# A Nanobody Against the Helical Face of a Vac14-Domain Protein

A surface built largely of hydrocarbon side chains poses a problem of fit: a binder must cover it closely without crowding it or stranding polar groups away from water. The target here was a largely helical segment of the vacuole morphology and inheritance protein 14 domain-containing protein of Rozella allomycis, and the binder was a nanobody. All structures and binding effects described here were computed, not measured.

Target sequence: MASEQQVLFKNLSDKLYEKRKIAAIEVERSVKDMWQNRDIAKIKQTIEYLSQEFAFSVFPNSRNGGLIGLAAVAIAMGEVIS

Starting nanobody sequence: QVQLQESGGGLVQPGGSLRLSCAASGSISSILLTGWYRQPPGKQREWVATIITGDIPVYADSVKGRFAISRDNAKNTVYLQMNDLKPEDTAVYYCNAVDDDGSSWGQGTQVTVSS

Predicted starting complex, target first:
């Protein structure tokens, strides 16, 4: 998990809708690349990180950001596969 | 290899409900996520809902508040409870599971919402 990707994940929780939207698109693109390279380990690490650090956070904006990120992962994996 | 079998589709009136089931068999211990996708007539397949390890549900905006995804680990089955169905929900619904080896798709189940 690169530090640049951690910054991207933090932007998922930004108070500005535009920044959250851009971050979600970038998460989707990143996961599509991981899937095309069959890097399942990195995808699993991404899901675990978004779950533990964001979706289960006590902070509402972090929870929302985590769910947005996980939705982007799901979209990327379904669209690339099909 | 994971094998998936969808069931529960059918014809329903607007405002009605259906529950779809996705039963998984085979090498199921490594499943990372299971999700539902749908293909409306003449359109591309689109994401509907996913349940992730740890039972975290995520939904597409178009179904949020109307659909609920859940998992029964004892039966290795993922459910999609669809409430307040609308004509635009008409589609073939596919189950997908992703594991360490790749992903698997079911054969699909038709949902038709028509008055």
């Amino acid at each position: 998990m690169a530090s640049e990707q951690q910054v991207l994940f933090k932007n998922l929780s930004d108070k500005l809708y535009e920044k959250r939207k851009i971050a979600a698109i970038e998460v989707e693109r990143s996961v599509k690349d991981m899937w095309q390279n069959r890097d399942i380990a990195k995808i699993k690490q991404t899901i675990e990180y978004l779950s533990q650090e964001f979706a289960f956070s006590v902070f509402p904006n972090s929870r929302n950001g985590g769910l947005i990120g996980l939705a982007a992962v799901a979209i990327a994996m379904g669209e690339v596969i099909s | 290899q994971v094998q998936l079998q969808e069931s529960g589709g059918g014809l329903v009136q607007p405002g009605g409900s259906l529950r779809l089931s996705c039963a998984a068999s085979g090498s199921i211990s490594s499943i990372l996520l299971t999700g539902w996708y749908r293909q409306p007539p003449g359109k591309q397949r689109e994401w509907v809902a996913t349940i992730i390890t740890g039972d975290i549900p995520v939904y597409a905006d178009s179904v949020k508040g109307r659909f609920a995804i859940s998992r029964d680990n004892a039966k290795n089955t993922v459910y999609l409870q669809m409430n307040d169905l609308k004509p635009e929900d008409t589609a073939v619904y596919y189950c997908n599971a992703v594991d360490d080896d790749g992903s698997s798709w079911g054969q699909g189940t038709q949902v038709t919402v028509s008055s």

Residues are numbered sequentially along each chain, not by an antibody numbering scheme.

In the starting model, the nanobody's CDR1 residues L32 and L33 rested on target K44 and I47. CDR2 covered a patch around target L70 and A74, while CDR3 reached target W35 and M77. From the framework, W47 lay on target A71, A74 and I75, and Y37 formed hydrogen bonds to the backbone of target A74 and G78. Every replacement below was made in the nanobody, on the running best.

## The CDR3 and CDR2 edges

Step 1 was S103F, at a CDR3 serine that lay against target W35. The predicted effect was neutral, and the starting design remained the running best. The phenylalanine reached target I43 and M77 as well as W35, but the pose shifted, costing Y37 its bond to target G78 and loosening CDR2. These losses probably offset the added nonpolar contact.

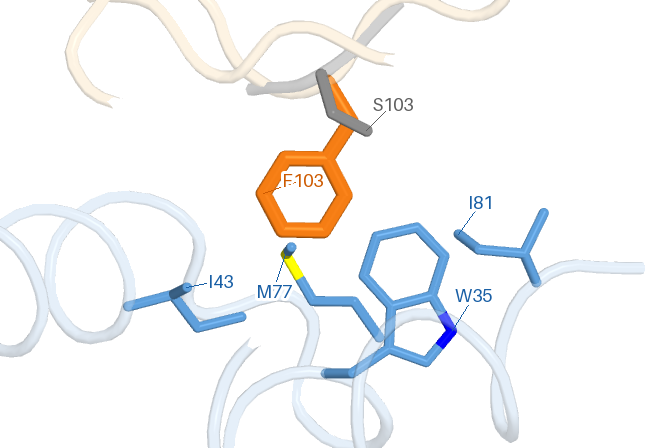
S103F near target W35, I43, M77 and I81, with the old binder laid onto the new pose (old side chain gray, new one orange, target residues blue). Throughout, dashed lines are the polar contacts of just the one model drawn; the text counts only contacts that most of the models share.

Step 2, P57T, replaced a CDR2 proline that only grazed target L67. The variant was superior by the score and became the running best. Threonine touched L67 just as lightly, and the bond from Y37 to target G78 disappeared, so the contacts did not explain the gain. Removing the proline ring may have let the backbone settle more comfortably.

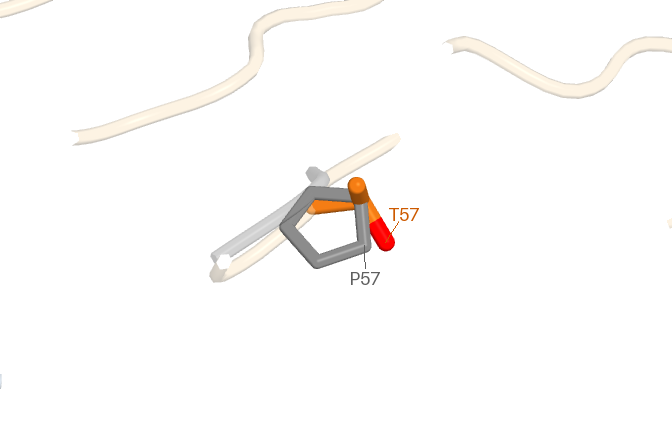
P57T, with no target residue close enough to be drawn.

Step 3 introduced G102V in CDR3, where the glycine brushed target W35 and I40. The predicted effect was strongly negative, and no reliable pose emerged. Glycine can adopt backbone angles that are costly for a branched residue, so valine may have distorted the loop or crowded the target.

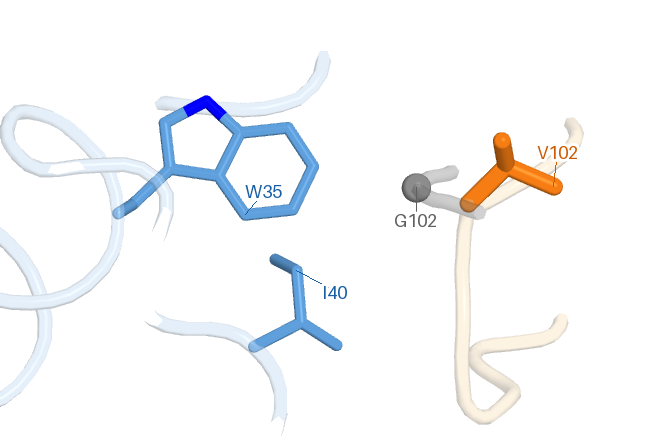
G102V beside target W35 and I40.

Step 4 combined I56N, N96R, D99Y and D100I. In CDR2, I56 had rested on target S51, F56 and L70; in CDR3, N96 had skimmed target M77, D99 target I40, and D100 both I40 and K44. The combination was predicted to be severely damaging and could not be placed with confidence. Losing a nonpolar contact and removing acidic groups near a lysine were both plausible causes, but they could not be separated.

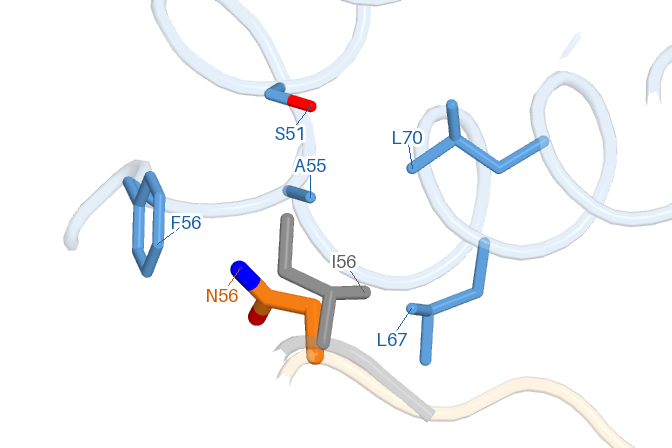
I56N near target S51, F56, L67 and L70, with the variant laid onto the earlier pose.

Step 5 made D100S alone, at the aspartate bordering target I40 and K44. This variant was predicted to bind more weakly, and its pose was uncertain. Although the aspartate made little direct contact, its negative charge may have complemented K44 or helped to shape CDR3.

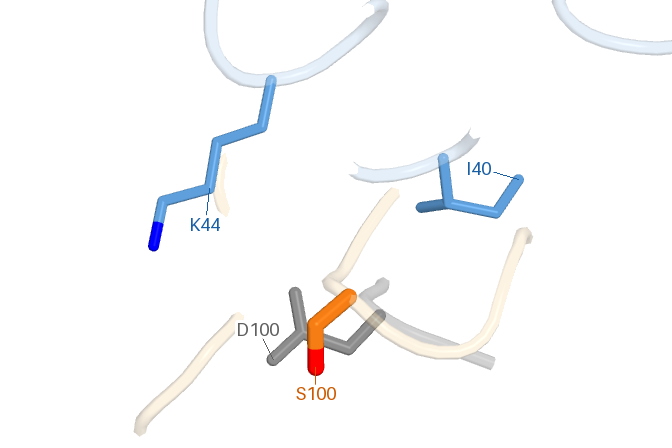
D100S beside target I40 and K44.

## The helix around target A74 and the flank at W35

Step 6 brought together T50P, I56R, D99N and G102S. T50 had sat on target A74 and I56 on target S51, F56 and L70, while D99 and G102 lay loosely near target I40, G102 also bordering W35. The result was inferior by the score. The nanobody adopted a different pose, with P50 on target L67, R56 retaining only F56, and N99 and S102 near M77. Disruption of the CDR2 packing was a likely contributor, though no single replacement could be blamed.

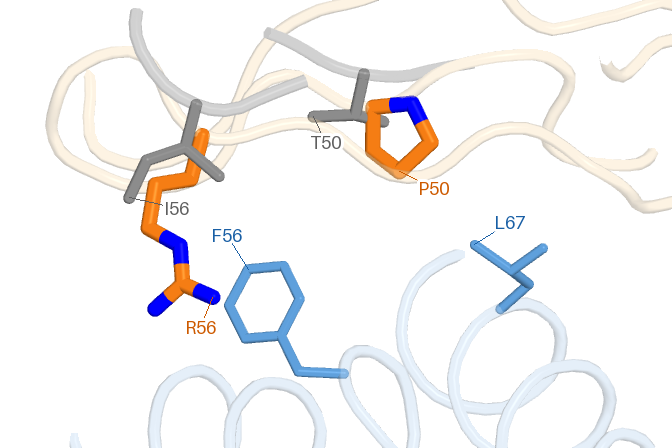
I56R and T50P near target F56 and L67, with the old binder laid onto the new pose.

Step 7 comprised L32Q, T50Q, N96Y and V98F. L32 had leaned on target K44, T50 on A74 and V98 on M77, which N96 also grazed. The predicted effect was strongly negative, leaving no dependable model of the complex. Three of the replacements added considerable bulk facing the same helix, and crowding may have prevented a close approach.

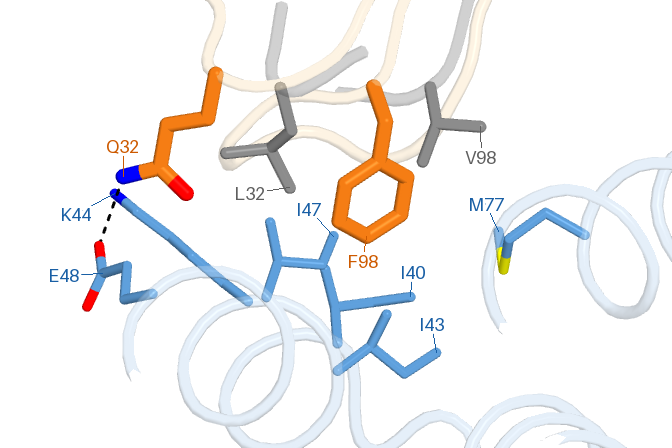
V98F and L32Q among target I40, K44, I47 and M77.

Step 8, S103E, returned to the serine against target W35. The variant was predicted to bind much more tightly and became the running best, retaining T57. Glutamate still lay on W35, but the pose shifted. Nanobody L33 gained target M77, Y37 gained I81 while giving up its bond to A74, and W47 moved from A71 and A74 toward G78. The benefit probably arose from this reseating toward the target's C-terminal end, since the glutamate itself showed no new salt bridge.

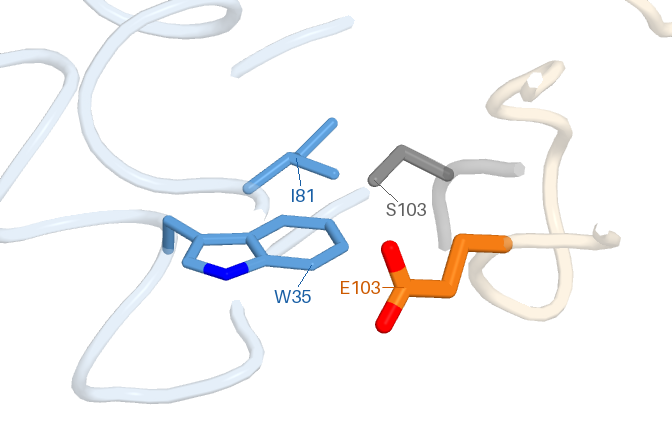
S103E beside target W35 and I81.

Step 9 combined L32M, L33R, D99N and G102D. The CDR1 leucines had rested on target K44 and M77, respectively, and both CDR3 residues had brushed target I40. The set was far inferior by the score and yielded no trustworthy pose. An arginine forced against methionine could have been costly, as could the loss of G102, but neither was isolated here.

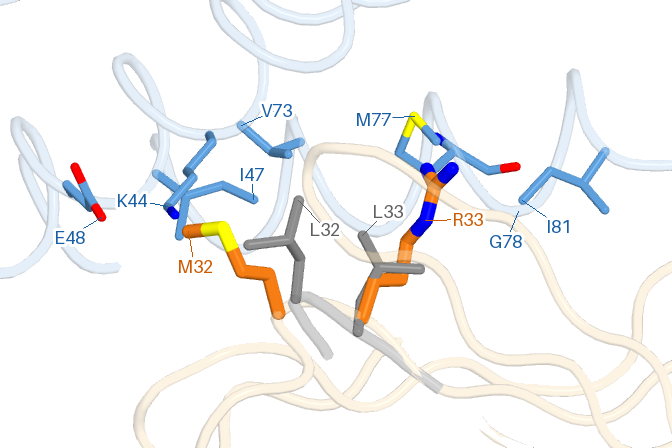
L32M and L33R near target K44, I47 and M77, with the variant laid onto the earlier pose.

## CDR2 and the patch around target L70

Step 10 was I52L, at an isoleucine that now nestled among target I47, L70, V73 and A74. It was predicted to be damaging and was not kept. Leucine retained only I47, and nanobody V58 lost target I75. The two isomers are similarly hydrophobic, so the different branch point probably fitted less well among these particular neighbors.

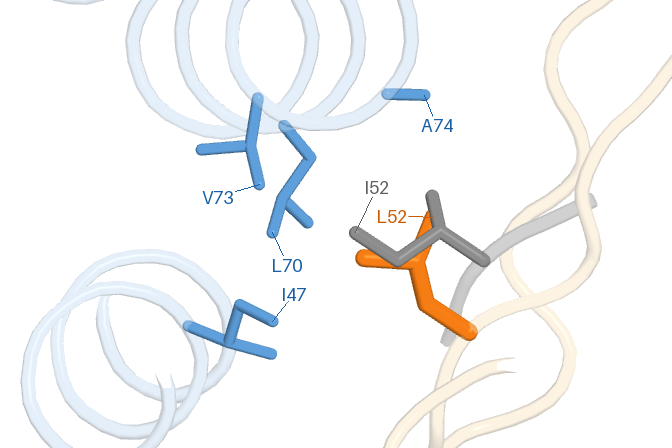
I52L among target I47, L70, V73 and A74.

Step 11, G54V, added a side chain at a CDR2 position with no consistent target contact. It was predicted to be tolerated, without advantage, and the running best stood. Valine merely brushed target L70, apparently too lightly to matter.

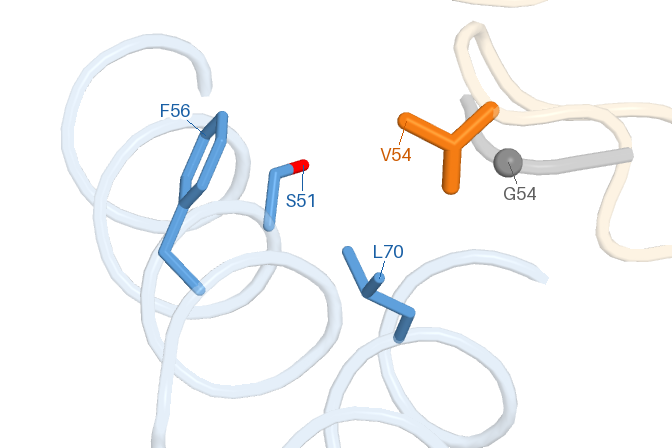
G54V near target S51, F56 and L70.

Step 12 joined T50Y, I52V, G102I and E103F. These altered the threonine on target A74, the isoleucine in the L70 patch, the glycine near I40 and the glutamate on W35. The variant was predicted to bind much more weakly, and no convincing pose was found. The branched residue at 102 recalled step 3, and tyrosine may have been too large opposite A74, but the causes remained entangled.

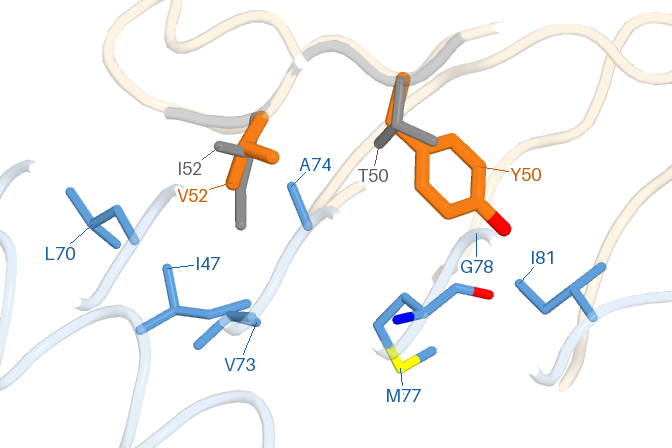
I52V and T50Y near target I47, L70, A74 and M77, with the variant laid onto the earlier pose.

## Polar CDR3 contacts at target K44 and W35

Step 13 made D100E, lengthening an aspartate that by now formed a salt bridge with target K44. The score was essentially unchanged, and aspartate stayed. Glutamate preserved the bridge and also lay along the lysine, suggesting that either acid could serve here.

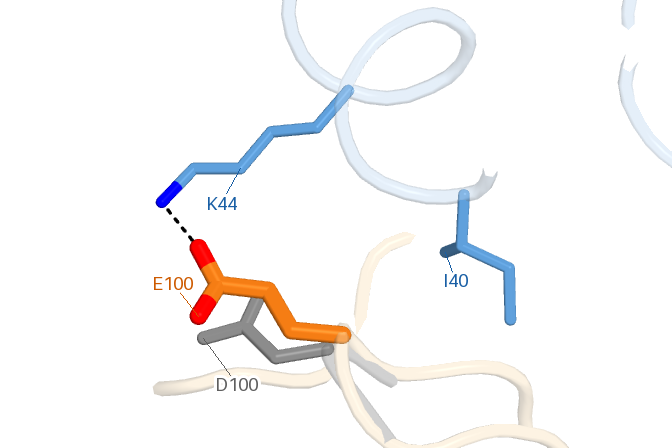
D100E beside target I40 and K44.

Step 14, E103Q, exchanged the carboxylate against target W35 for an amide of similar size. The predicted effect was strongly negative. Glutamine kept W35 and gained a hydrogen bond to the backbone of target M77, yet the pose slid back: L33, Y37 and W47 surrendered their contacts with target M77, I81 and G78 and resumed earlier ones. The new bond may have favored a poorer overall seating.

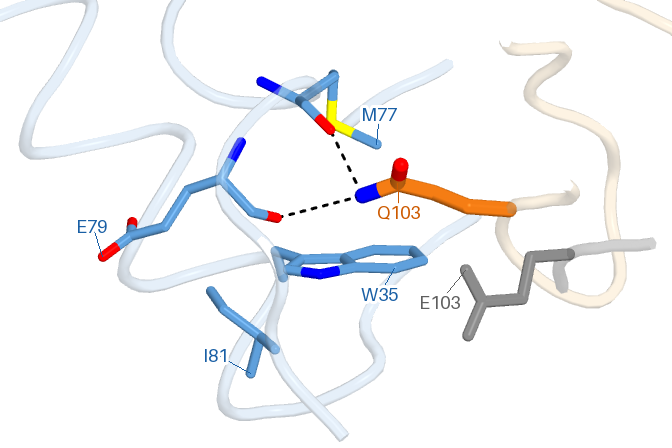
E103Q near target W35, M77, E79 and I81.

## Contacts across the loops

Step 15 combined L32Y, I52V, G54S and E103P. L32 had touched target K44, I52 the L70 patch and E103 target W35, while G54 had no regular partner. The predicted effect was neutral, so none was carried forward. Y32 kept K44, V52 held only L70, S54 reached F56, and P103 lay on W35 and M77. The pose slid back much as in step 14, so seating alone did not determine the outcome; the added contacts may have compensated.

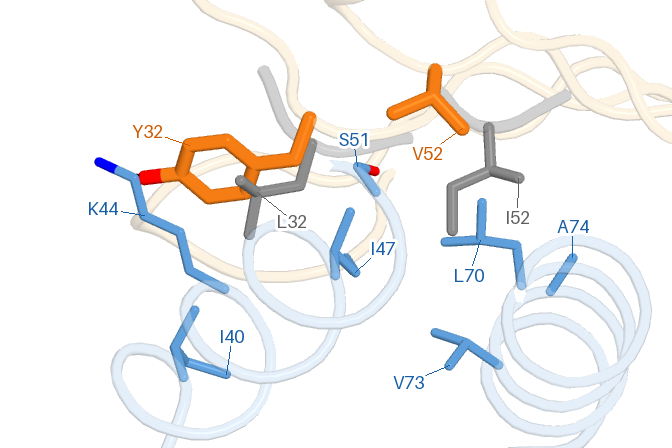
I52V and L32Y near target K44, I47, L70 and A74.

Step 16 introduced I52L, G54V, V58A and D101N. I52 had contacted target I47, L70, V73 and A74, and V58 had covered target A71, A74 and I75; G54 lacked a partner, and D101 grazed target I40. The combination was predicted to be advantageous and became the running best. L52 now rested on L70 and A74, V54 on L70, and A58 on A74 and I75, while N101 remained peripheral. Y37 regained its bond to target G78, although V98 lost M77.

Neither I52L nor G54V had helped alone. The smaller residue at 58 may have allowed them to settle against the helix together, but a contribution from D101N could not be excluded.

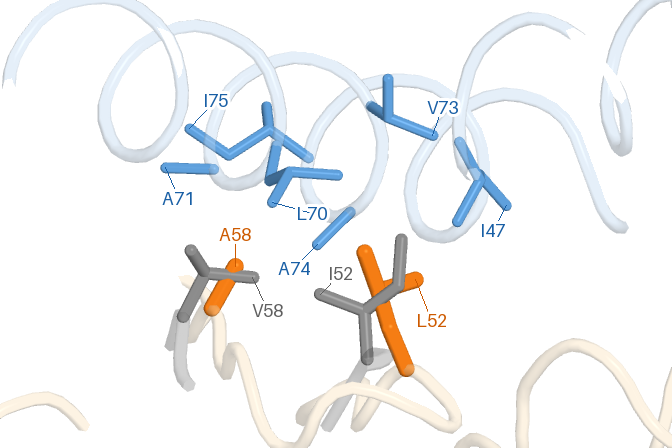
I52L and V58A near target L70, A71, A74 and I75.

Step 17 repeated D100E in this new background, where the aspartate still paired with target K44. It was predicted to be tolerated, and the running best was unchanged. This time glutamate lost the salt bridge and only skimmed target I40, while L52 gained target V73. Either that gain compensated, or a nearby negative charge sufficed without direct pairing.

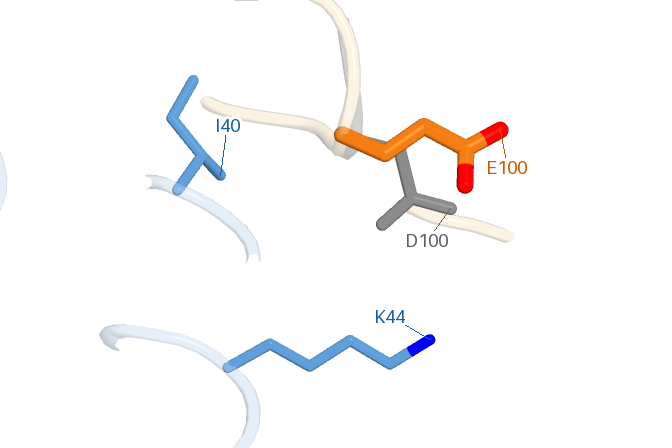
D100E near target I40 and K44.

Step 18, E103N, placed a shorter, neutral side chain at the position against target W35. The variant was level by the score and was not adopted. Asparagine maintained the W35 contact without a shift in pose, suggesting that negative charge was not essential here, at least in this background.

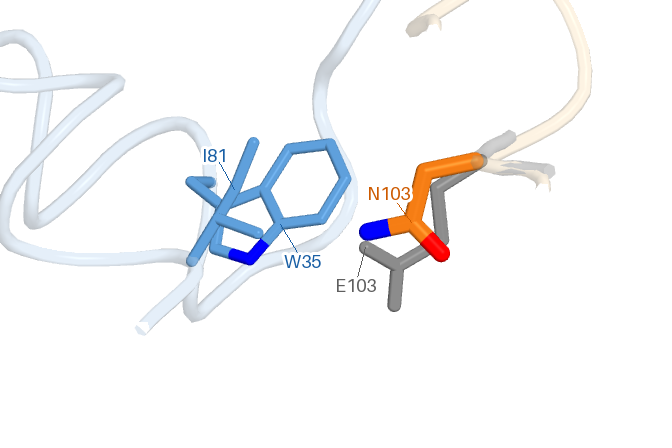
E103N beside target W35 and I81.

## The assembled interface

The overall best design came from step 16 and carried I52L, G54V, P57T, V58A, D101N and S103E. It was far superior to the start by the score, and its interface was predicted with confidence.

Final nanobody sequence: QVQLQESGGGLVQPGGSLRLSCAASGSISSILLTGWYRQPPGKQREWVATILTVDITAYADSVKGRFAISRDNAKNTVYLQMNDLKPEDTAVYYCNAVDDNGESWGQGTQVTVSS

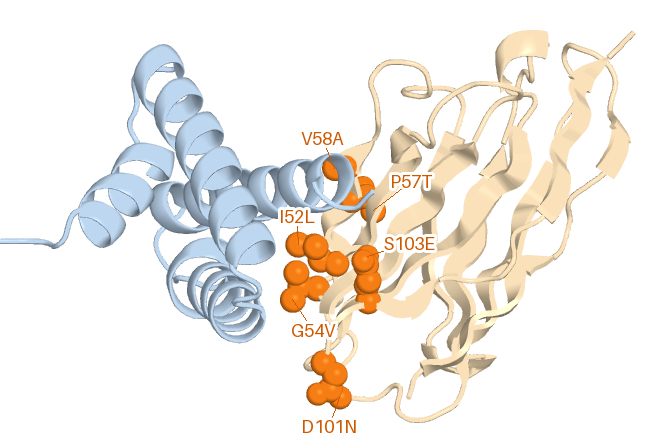
The final complex, with the target in pale blue, the binder in pale orange and the side chains that differ from the start as orange spheres.

The predictions favored close nonpolar coverage of the target from L70 to I81. In CDR2, the nanobody's aliphatic L52, V54 and I56 shared target L70, while the small T50 and A58 faced A74; these positions appeared to work best as a matched set. Framework aromatics covered the far end, with W47 on target I75, G78 and E79, W105 on I81, and Y37 on I81 and bonded to the G78 backbone. The CDR1 leucines, L32 and L33, lay on target K44 and M77, and V98 lay on W35.

At the edges, the predictions favored threonine over proline at nanobody position 57, glycine at 102 and an acid at 100 near target K44. Against target W35, position 103 did well with glutamate, and asparagine matched it in the final background, whereas glutamine was heavily penalized where it was tried. They argued against a branched residue at 102 and, less firmly because the evidence came from combined replacements, against added bulk at 50 and 98 or polar side chains at 33 and 56.